# Editing a nanobody against a toxin

The target was a protein toxin, and the sequence used may represent just one domain of it. The binding site ran along a β-strand and its flanking loops, taking in parts of nearby strands and two helical stretches.

Target sequence: MGFEWDENKRQKNLQRHGIDFESAKEIWQGTVLEVPSHHSDPGEERILAVGQIEGRFITVVFTFRGNNRRIISARAARQNEKENYQKEVG

Starting nanobody (VHH): EVQLVESGGGLVQPGGSLTLSCAASGFTVSSYFMAWYRQAPGKKRELVAGIFPSGYTNYMDSVKGRFTISRDNAKNSVYLQMNSLRAEDTAVYYCAAYNVIGTPGSPYRDYWGQGTLVTVSS

The predicted pose of the binder on its target:
């Protein structure tokens, strides 16, 4: 599965959260918890993916676009997101 | 073949209660994130409640304390107990299943039921 994004959003996300979308792809080298968002139609769902980069928990918001994950934002995981990951992944 | 079959919808008065059921076949409900979504006319489908493989649950804010999601592994079924129903809870309710724990090489999958109508009116 590939990745894509809007370059302007990548720059803004880097400024706001200090996380480059290029680096955010690394969470998918390990185990991720992917949960659909509360407000979406099937096939257009935004997914919250929680994973790790060098032990740091990162939440990436994305949508599926064909065989690609289209990254919308990437930020440090919130406490409840880390706790949920630990409960499910172990 | 995977199937999700909802039942239990109907007409109920404000303040009333209703239990929705989702019977699953073709997979084990305890291995998936099982969820109830709802869609009112002219609105986007929204996540109402979900239960993770671990048994951890989440709820949208407006239903917390009123709705309870539960799972019966022996019957391979998921339920939504809806109490203190309000007019704004009127919607078609859908059961959905997601494989939420991803590893390299594990494909994303989602499954949906046909929906069951809940109408809350006096």
């Amino acid at each position: 599965m590939g990745f894509e994004w809007d370059e302007n959003k990548r720059q803004k996300n880097l400024q706001r959260h200090g996380i480059d979308f290029e680096s955010a792809k690394e969470i998918w080298q390990g185990t991720v918890l992917e949960v659909p968002s509360h407000h979406s139609d099937p096939g257009e769902e935004r997914i919250l993916a929680v994973g790790q980069i060098e032990g740091r928990f990162i939440t990436v918001v994305f949508t599926f676009r064909g065989n690609n994950r289209r990254i919308i934002s990437a930020r440090a995981a919130r406490q409840n997101e880390k706790e949920n990951y630990q409960k499910e992944v172990g | 073949e995977v199937q999700l079959v909802e039942s239990g919808g109907g007409l109920v008065q404000p303040g009333g209660s209703l239990t929705l059921s989702c019977a699953a076949s073709g997979f084990t409900v305890s291995s998936y994130f099982m969820a109830w979504y709802r869609q009112a006319p002219g609105k986007k489908r929204e996540l109402v409640a979900g239960i993770f493989p671990s048994g951890y649950t989440n709820y949208m804010d407006s239903v917390k304390g009123r709705f309870t999601i539960s799972r019966d592994n022996a019957k391979n079924s998921v339920y939504l107990q809806m109490n203190s129903l309000r007019a704004e809870d009127t919607a078609v309710y859908y059961c959905a299943a997601y494989n939420v724990i991803g590893t390299p090489g594990s494909p994303y999958r989602d499954y949906w039921g046909q929906g069951t109508l809940v109408t809350v009116s006096s």

Every structure and every effect on binding described here came from computational prediction, with nothing measured. Residues are numbered sequentially along each chain, without an antibody numbering scheme.

In the starting model, CDR3 residues V100 and G102 made main-chain hydrogen bonds with the target strand at E34 and V32. CDR2 faced the target helix carrying N84 and E88, while the framework reached the target loop around H38. Each round was built on the best design so far, called the template, and compared with it. All edits were in the binder.

## Round 1: Y98S

Shrinking this CDR3 tyrosine to serine was expected to help. Y98 had rested against target P36 and E45 and hydrogen-bonded to E45, whereas serine had no consistent partner. Binder R45 also lost its main-chain bond to target S40 and its contact with target P42.

These losses do not explain an improvement. The large ring may have crowded the interface, but that is only an inference. S98 went into the template.

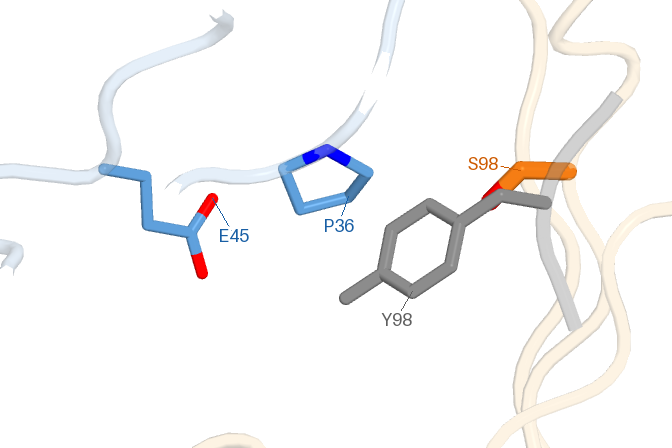
Y98S beside target P36 and E45, with the old side chain in gray, the new one in orange and target residues in blue. Dashes in these pictures mark polar contacts in a single prediction; the description keeps to bonds found in a majority of the models.

## Round 2: Y108R

Arginine at this CDR3 position left predicted binding about the same. The tyrosine had lain against target E34, I47 and F64. Arginine kept the F64 contact and formed a salt bridge with E34, but no longer reached I47. The new charge pair plausibly just paid for the lost ring packing, and the template kept Y108.

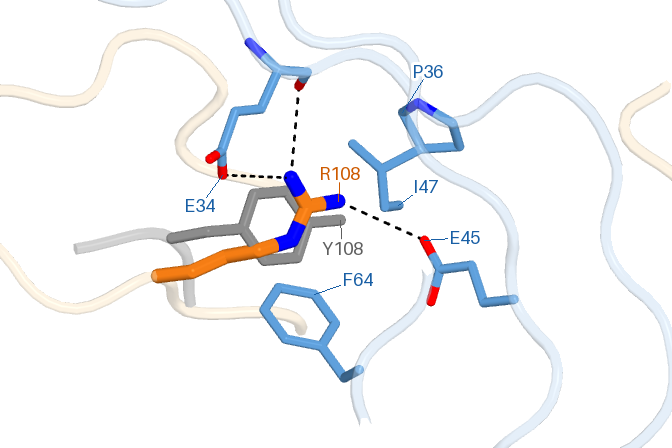
Y108R with target E34, P36, E45, I47 and F64.

## Round 3: P104I

Replacing this CDR3 proline with isoleucine was expected to hurt. Proline had sat against target Q29 and G30, where a helix gives way to a loop. Isoleucine engaged target W28 instead, through packing and a main-chain hydrogen bond.

Removing proline frees a backbone NH for bonding, but it also removes a ring that restrains the loop. Here the original shape or fit seemed to be worth more, and P104 stayed.

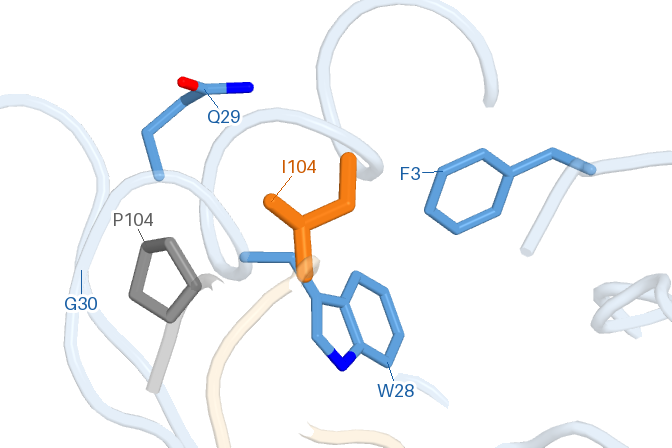
P104I with target F3, W28, Q29 and G30.

## Round 4: N58S

This CDR2 edit made no appreciable difference to the prediction. Asparagine had only grazed target H38, so there was probably little to lose when the shorter serine made no lasting contact. Binder I101 picked up a contact with target V89, without evident benefit. The template was unchanged.

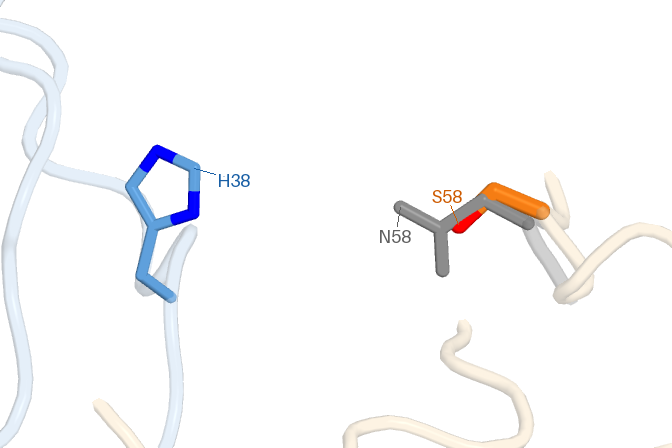
N58S shown with target H38.

## Round 5: G102L

Putting leucine in place of this CDR3 glycine was expected to help. The main-chain hydrogen bond to target V32 survived, and the new side chain lay against target E34. Meanwhile binder Y108 lost its contacts with target E34 and I47.

Although glutamate ends in a charge, its methylene groups offer a surface for nonpolar packing. Leucine may have exploited that surface, and may also have steadied a backbone that glycine left flexible. L102 joined S98 in the template.

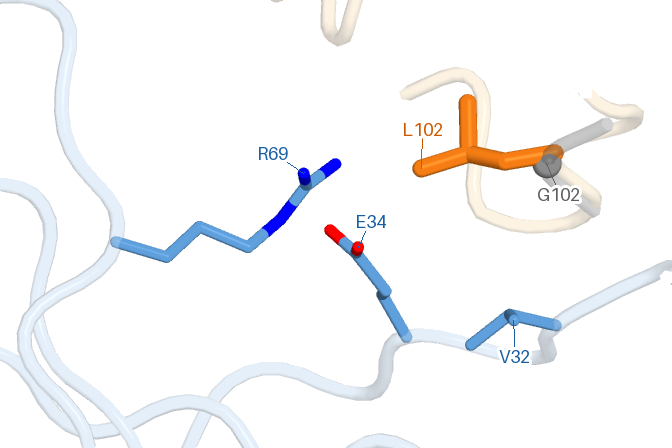
G102L with target V32, E34 and R69.

## Round 6: P53K and P104T

Together, these two proline replacements were expected to hurt badly. In CDR2, P53 had only brushed target E88, and lysine made a backbone-mediated hydrogen bond to it. In CDR3, threonine traded proline's packing against target Q29 and G30 for a hydrogen bond to the Q29 backbone.

Elsewhere, binder K44 moved from target S40 and D41 to G43. Target H38 gained a hydrogen bond from binder N58 but lost its main-chain bond with binder L47. Either edit could have loosened its loop, and this round could not separate them. Neither was kept.

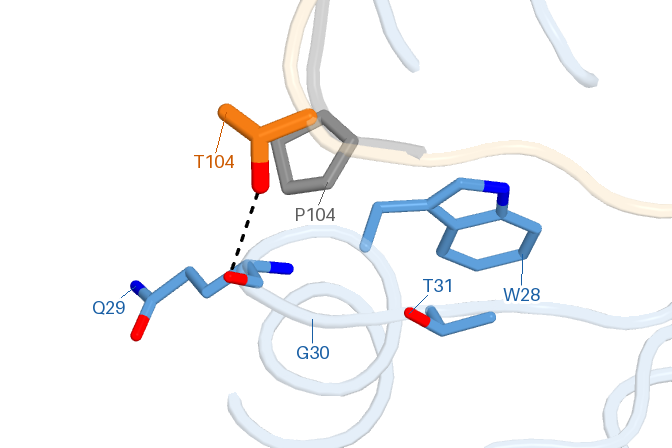
P104T with target W28, Q29, G30 and T31.

## Round 7: S54T and Y59R

This pair of CDR2 edits was expected to hurt a great deal. Threonine preserved serine's hydrogen bonds to target E88, but its packing shifted from target K87 to E88. Position 59 stayed at the fringe of target H38, and binder L47 lost its main-chain bond to that histidine.

Such modest changes do not readily explain so large a drop. The branched threonine or the new charge might have been responsible, and both edits were discarded.

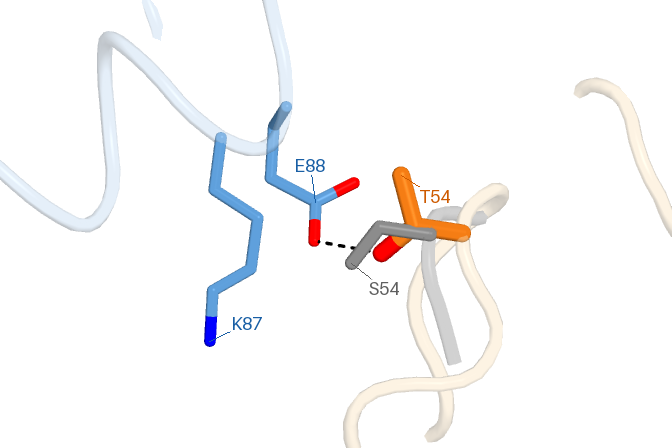
S54T with target K87 and E88.

## Round 8: P104T

On its own, P104T was expected to hurt severely. Threonine again hydrogen-bonded to the backbone of target Q29 in place of proline's packing against Q29 and G30, and binder K44 lost contact with target S40.

This edit was therefore enough to produce a large loss like that of round 6, although that did not show P53K to be harmless. The template retained its proline.

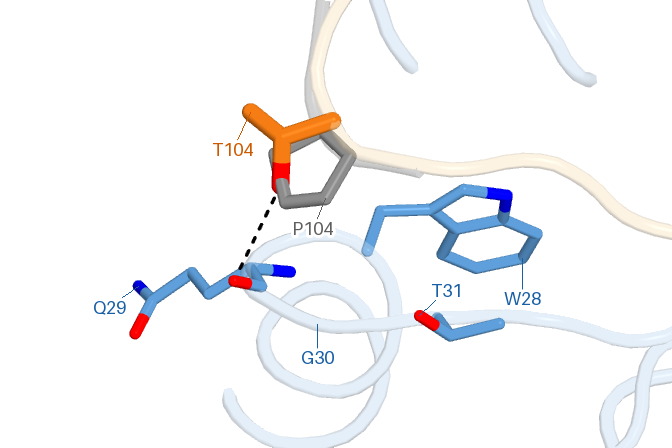
P104T beside target W28, Q29, G30 and T31.

## Round 9: P104E

Glutamate at the same CDR3 position was also expected to hurt badly. It only skimmed target W28, Q29 and G30, where proline had fitted against the latter two. A carboxylate is costly to draw out of water without a partner, which may have added to the loss of proline's packing and rigidity. The edit was dropped.

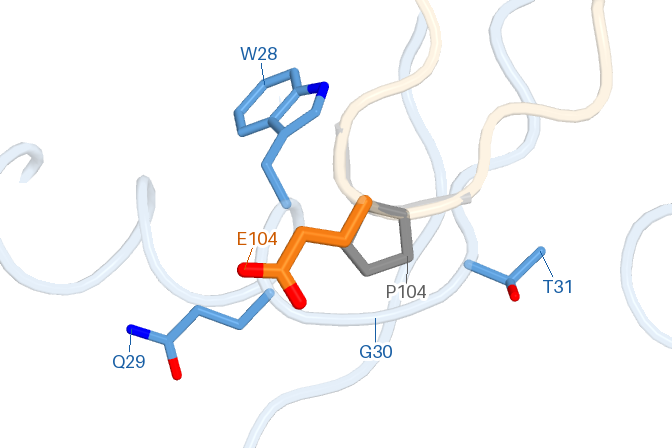
P104E with target W28, Q29, G30 and T31.

## Round 10: F52S

Trading this CDR2 phenylalanine for serine was expected to hurt. The ring had spanned target V35 on the strand and E88 on the helix. Serine offered only a hydrogen bond to E88, and binder K44 lost its contact with target S40. A small hydroxyl apparently could not replace a broad nonpolar surface bridging two parts of the site, so F52 remained.

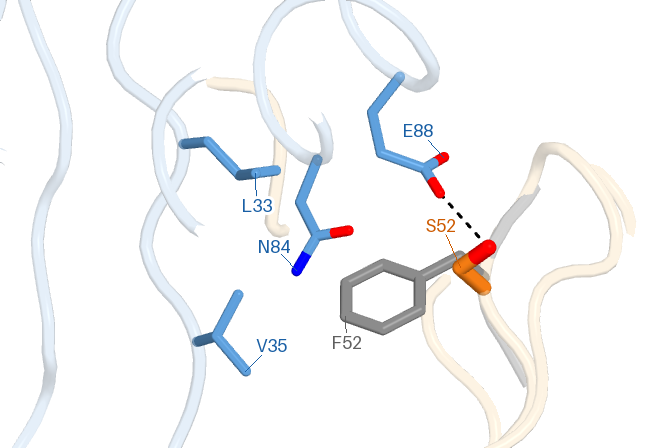
F52S with target L33, V35, N84 and E88.

## Round 11: L102Y

Predicted binding held steady with tyrosine at this CDR3 position. Like leucine, it kept the main-chain bond to target V32 and leaned on target E34. Framework residue M60 also gained a contact with target H38.

Taken with round 5, this suggested that having a side chain to cover E34 mattered more than whether it was aliphatic or aromatic. The template kept leucine.

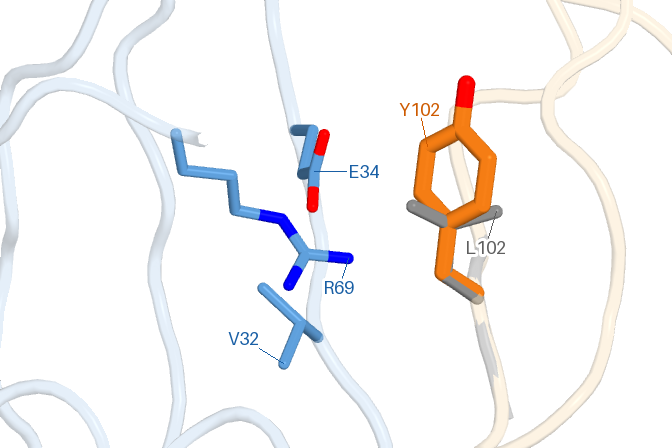
L102Y with target V32, E34 and R69.

## Round 12: V100T and Y108S

Making these two CDR3 residues more polar was expected to hurt. T100 kept valine's contact with target L33 and its main-chain bond to target E34, but exchanged packing against E34 for a further hydrogen bond to that backbone. S108 still touched target F64 and added hydrogen bonds to target E34 and R69. Binder K44 lost target S40 and D41, and binder Y56 lost target N84.

Interface hydrogen bonds replace bonds to water, so their net gain may have been too small to offset the lost packing. Neither edit was isolated, and neither was carried forward.

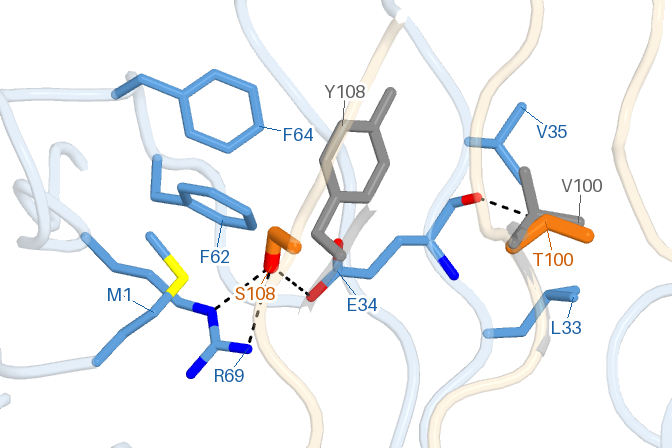
V100T and Y108S with target residues including L33, E34, F64 and R69.

## Round 13: F33L

Leucine in place of this CDR1 phenylalanine was expected to hurt. Both side chains contacted target P36, but in the variant binder K44 lost target S40 and binder Y56 lost target N84. Aromatic rings stack well against proline, so leucine may have made a poorer version of the same contact. Binder F33 was retained.

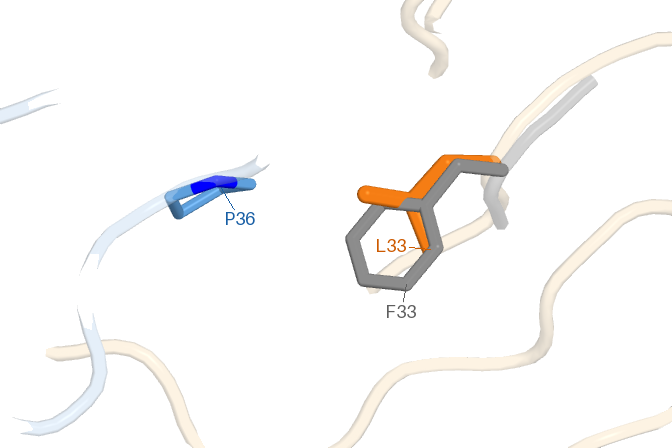
Binder edit F33L with target P36.

## Round 14: Y56D

This CDR2 edit came out roughly neutral. Tyrosine had rested on target N84 and K87. Aspartate kept the K87 contact and formed a salt bridge there, but also sat close to the negative charge of target E88.

In the framework, K44, L47 and M60 gained contacts with target G43, P36 and H38 respectively, while L47 lost its main-chain bond to H38. The gains and penalties may have cancelled, and Y56 stayed.

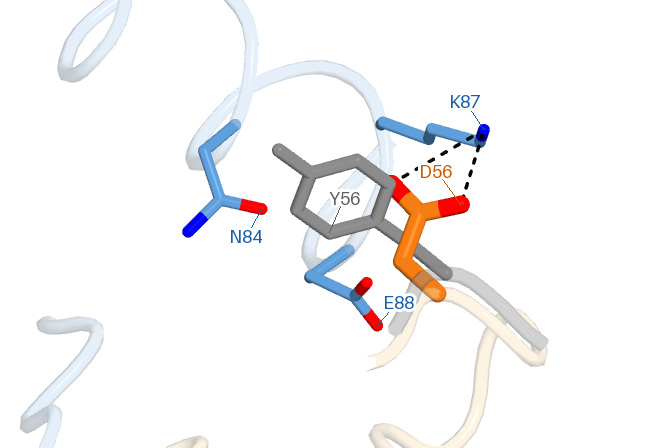
Y56D with target N84, K87 and E88.

## Round 15: I101L and P104A

These CDR3 edits were jointly expected to hurt severely. Leucine kept isoleucine's contact with target E88 and added target L33. Alanine lost proline's fit against target Q29 and G30, making only glancing contact with them and W28.

The earlier replacements of P104 made alanine the likelier cause, but I101L was not tested alone. The template took neither.

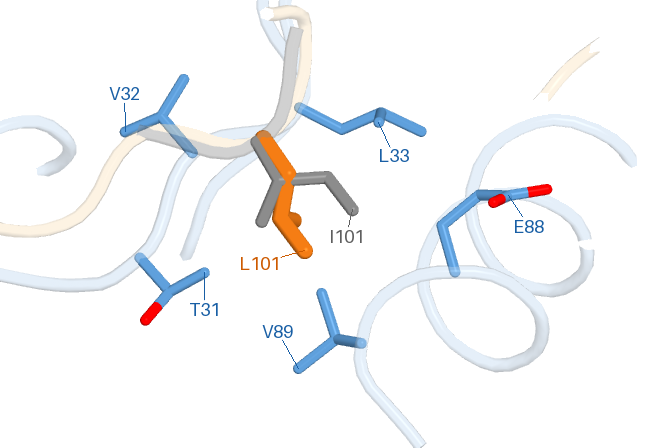
I101L with target T31, V32, L33, E88 and V89.

## Round 16: Y59F

Removing the hydroxyl from this CDR2 tyrosine was expected neither to help nor to hurt. Both rings had only marginal contact with target H38. Binder K44 lost target S40, and binder L47 lost its main-chain bond to H38.

That bond had also vanished in round 7, so its loss alone seemed unlikely to explain the large drop there. The template kept Y59.

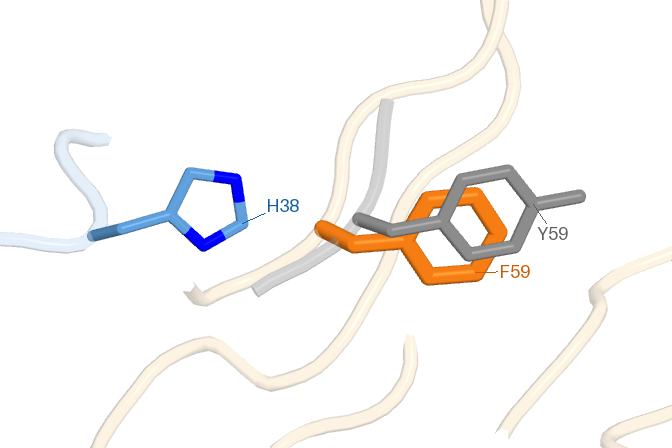
Y59F with target H38.

## Round 17: N58P

Proline at this CDR2 position left the outlook essentially unchanged. Asparagine's faint contact with target H38 disappeared, and no other contacts changed. As in round 4, the asparagine appeared to contribute little. The edit was not adopted.

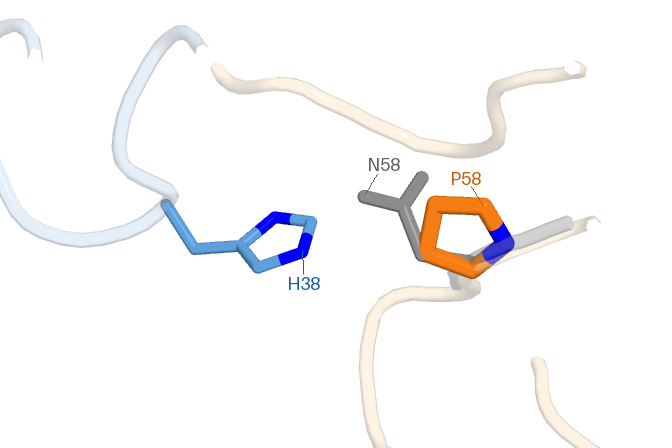
N58P with target H38.

## Round 18: N58S and Y108R

In combination, these edits were expected to help. In CDR2, serine hydrogen-bonded to target H38, which asparagine had hardly reached. In CDR3, arginine preserved tyrosine's contact with target F64 and added a salt bridge to target E34. Binder M60 gained packing and a backbone-mediated hydrogen bond with H38. Binder L47 gained target P36 but lost its backbone-to-backbone bond with H38, and binder K44 lost target D41.

Each edit had been neutral alone, but on a template that still had G102. Once L102 arrived, Y108 no longer touched target E34 or I47, so arginine may have had less packing to sacrifice. The two edits might instead have cooperated, and neither could be credited separately. Both entered the template.

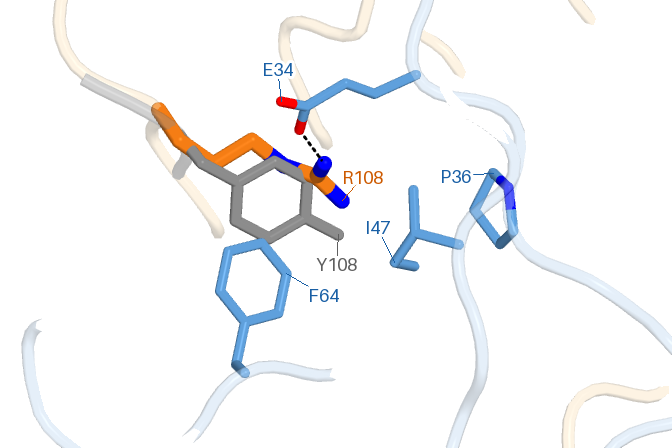
Y108R with target E34, P36, I47 and F64.

## The resulting design

The best design overall carried N58S, Y98S, G102L and Y108R. It was predicted to bind far better than the starting nanobody, and its interface was modelled with confidence.

Final sequence: EVQLVESGGGLVQPGGSLTLSCAASGFTVSSYFMAWYRQAPGKKRELVAGIFPSGYTSYMDSVKGRFTISRDNAKNSVYLQMNSLRAEDTAVYYCAASNVILTPGSPRRDYWGQGTLVTVSS

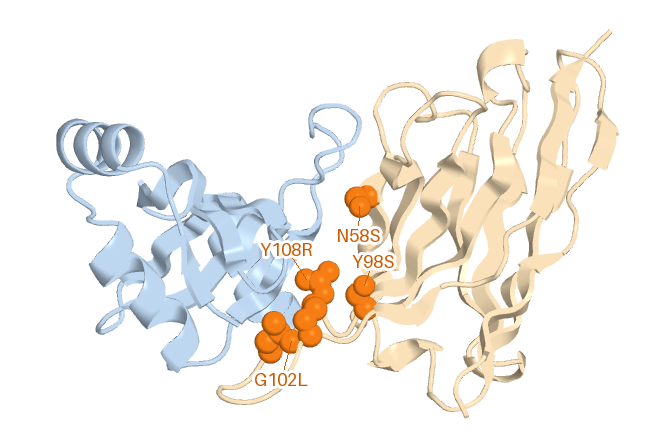
The whole final complex, with the target in pale blue, the binder in pale orange and side chains that differ from the start as orange spheres.

## What this target wants from a binder

The predictions favored a CDR3 that paired its backbone with target V32 and E34 through binder positions 102 and 100. Around that pairing, the best design had valine at 100, leucine at 102 (tyrosine did about as well) and arginine at 108, all engaging target E34. Small serine was preferred to tyrosine at 98. The clearest preference was for proline at 104, against target Q29 and G30, since every design that replaced it fared worse.

Outside CDR3, the predictions favored aromatic rings at binder 33, against target P36, and at binder 52, between target V35 and E88. The best design also kept S54 hydrogen-bonded to target E88, and its S58, introduced together with R108, bonded to target H38. Binder positions 56 and 58 tolerated the substitutions tried, and 59 did not need its hydroxyl.

The changes to avoid, on these predictions, were replacing P104, removing the ring of F33 or F52, and combining S54T with Y59R or V100T with Y108S. Several disfavored designs gained hydrogen bonds while giving up nonpolar contact, so the predictions generally favored adding polar contacts where the key packing was preserved.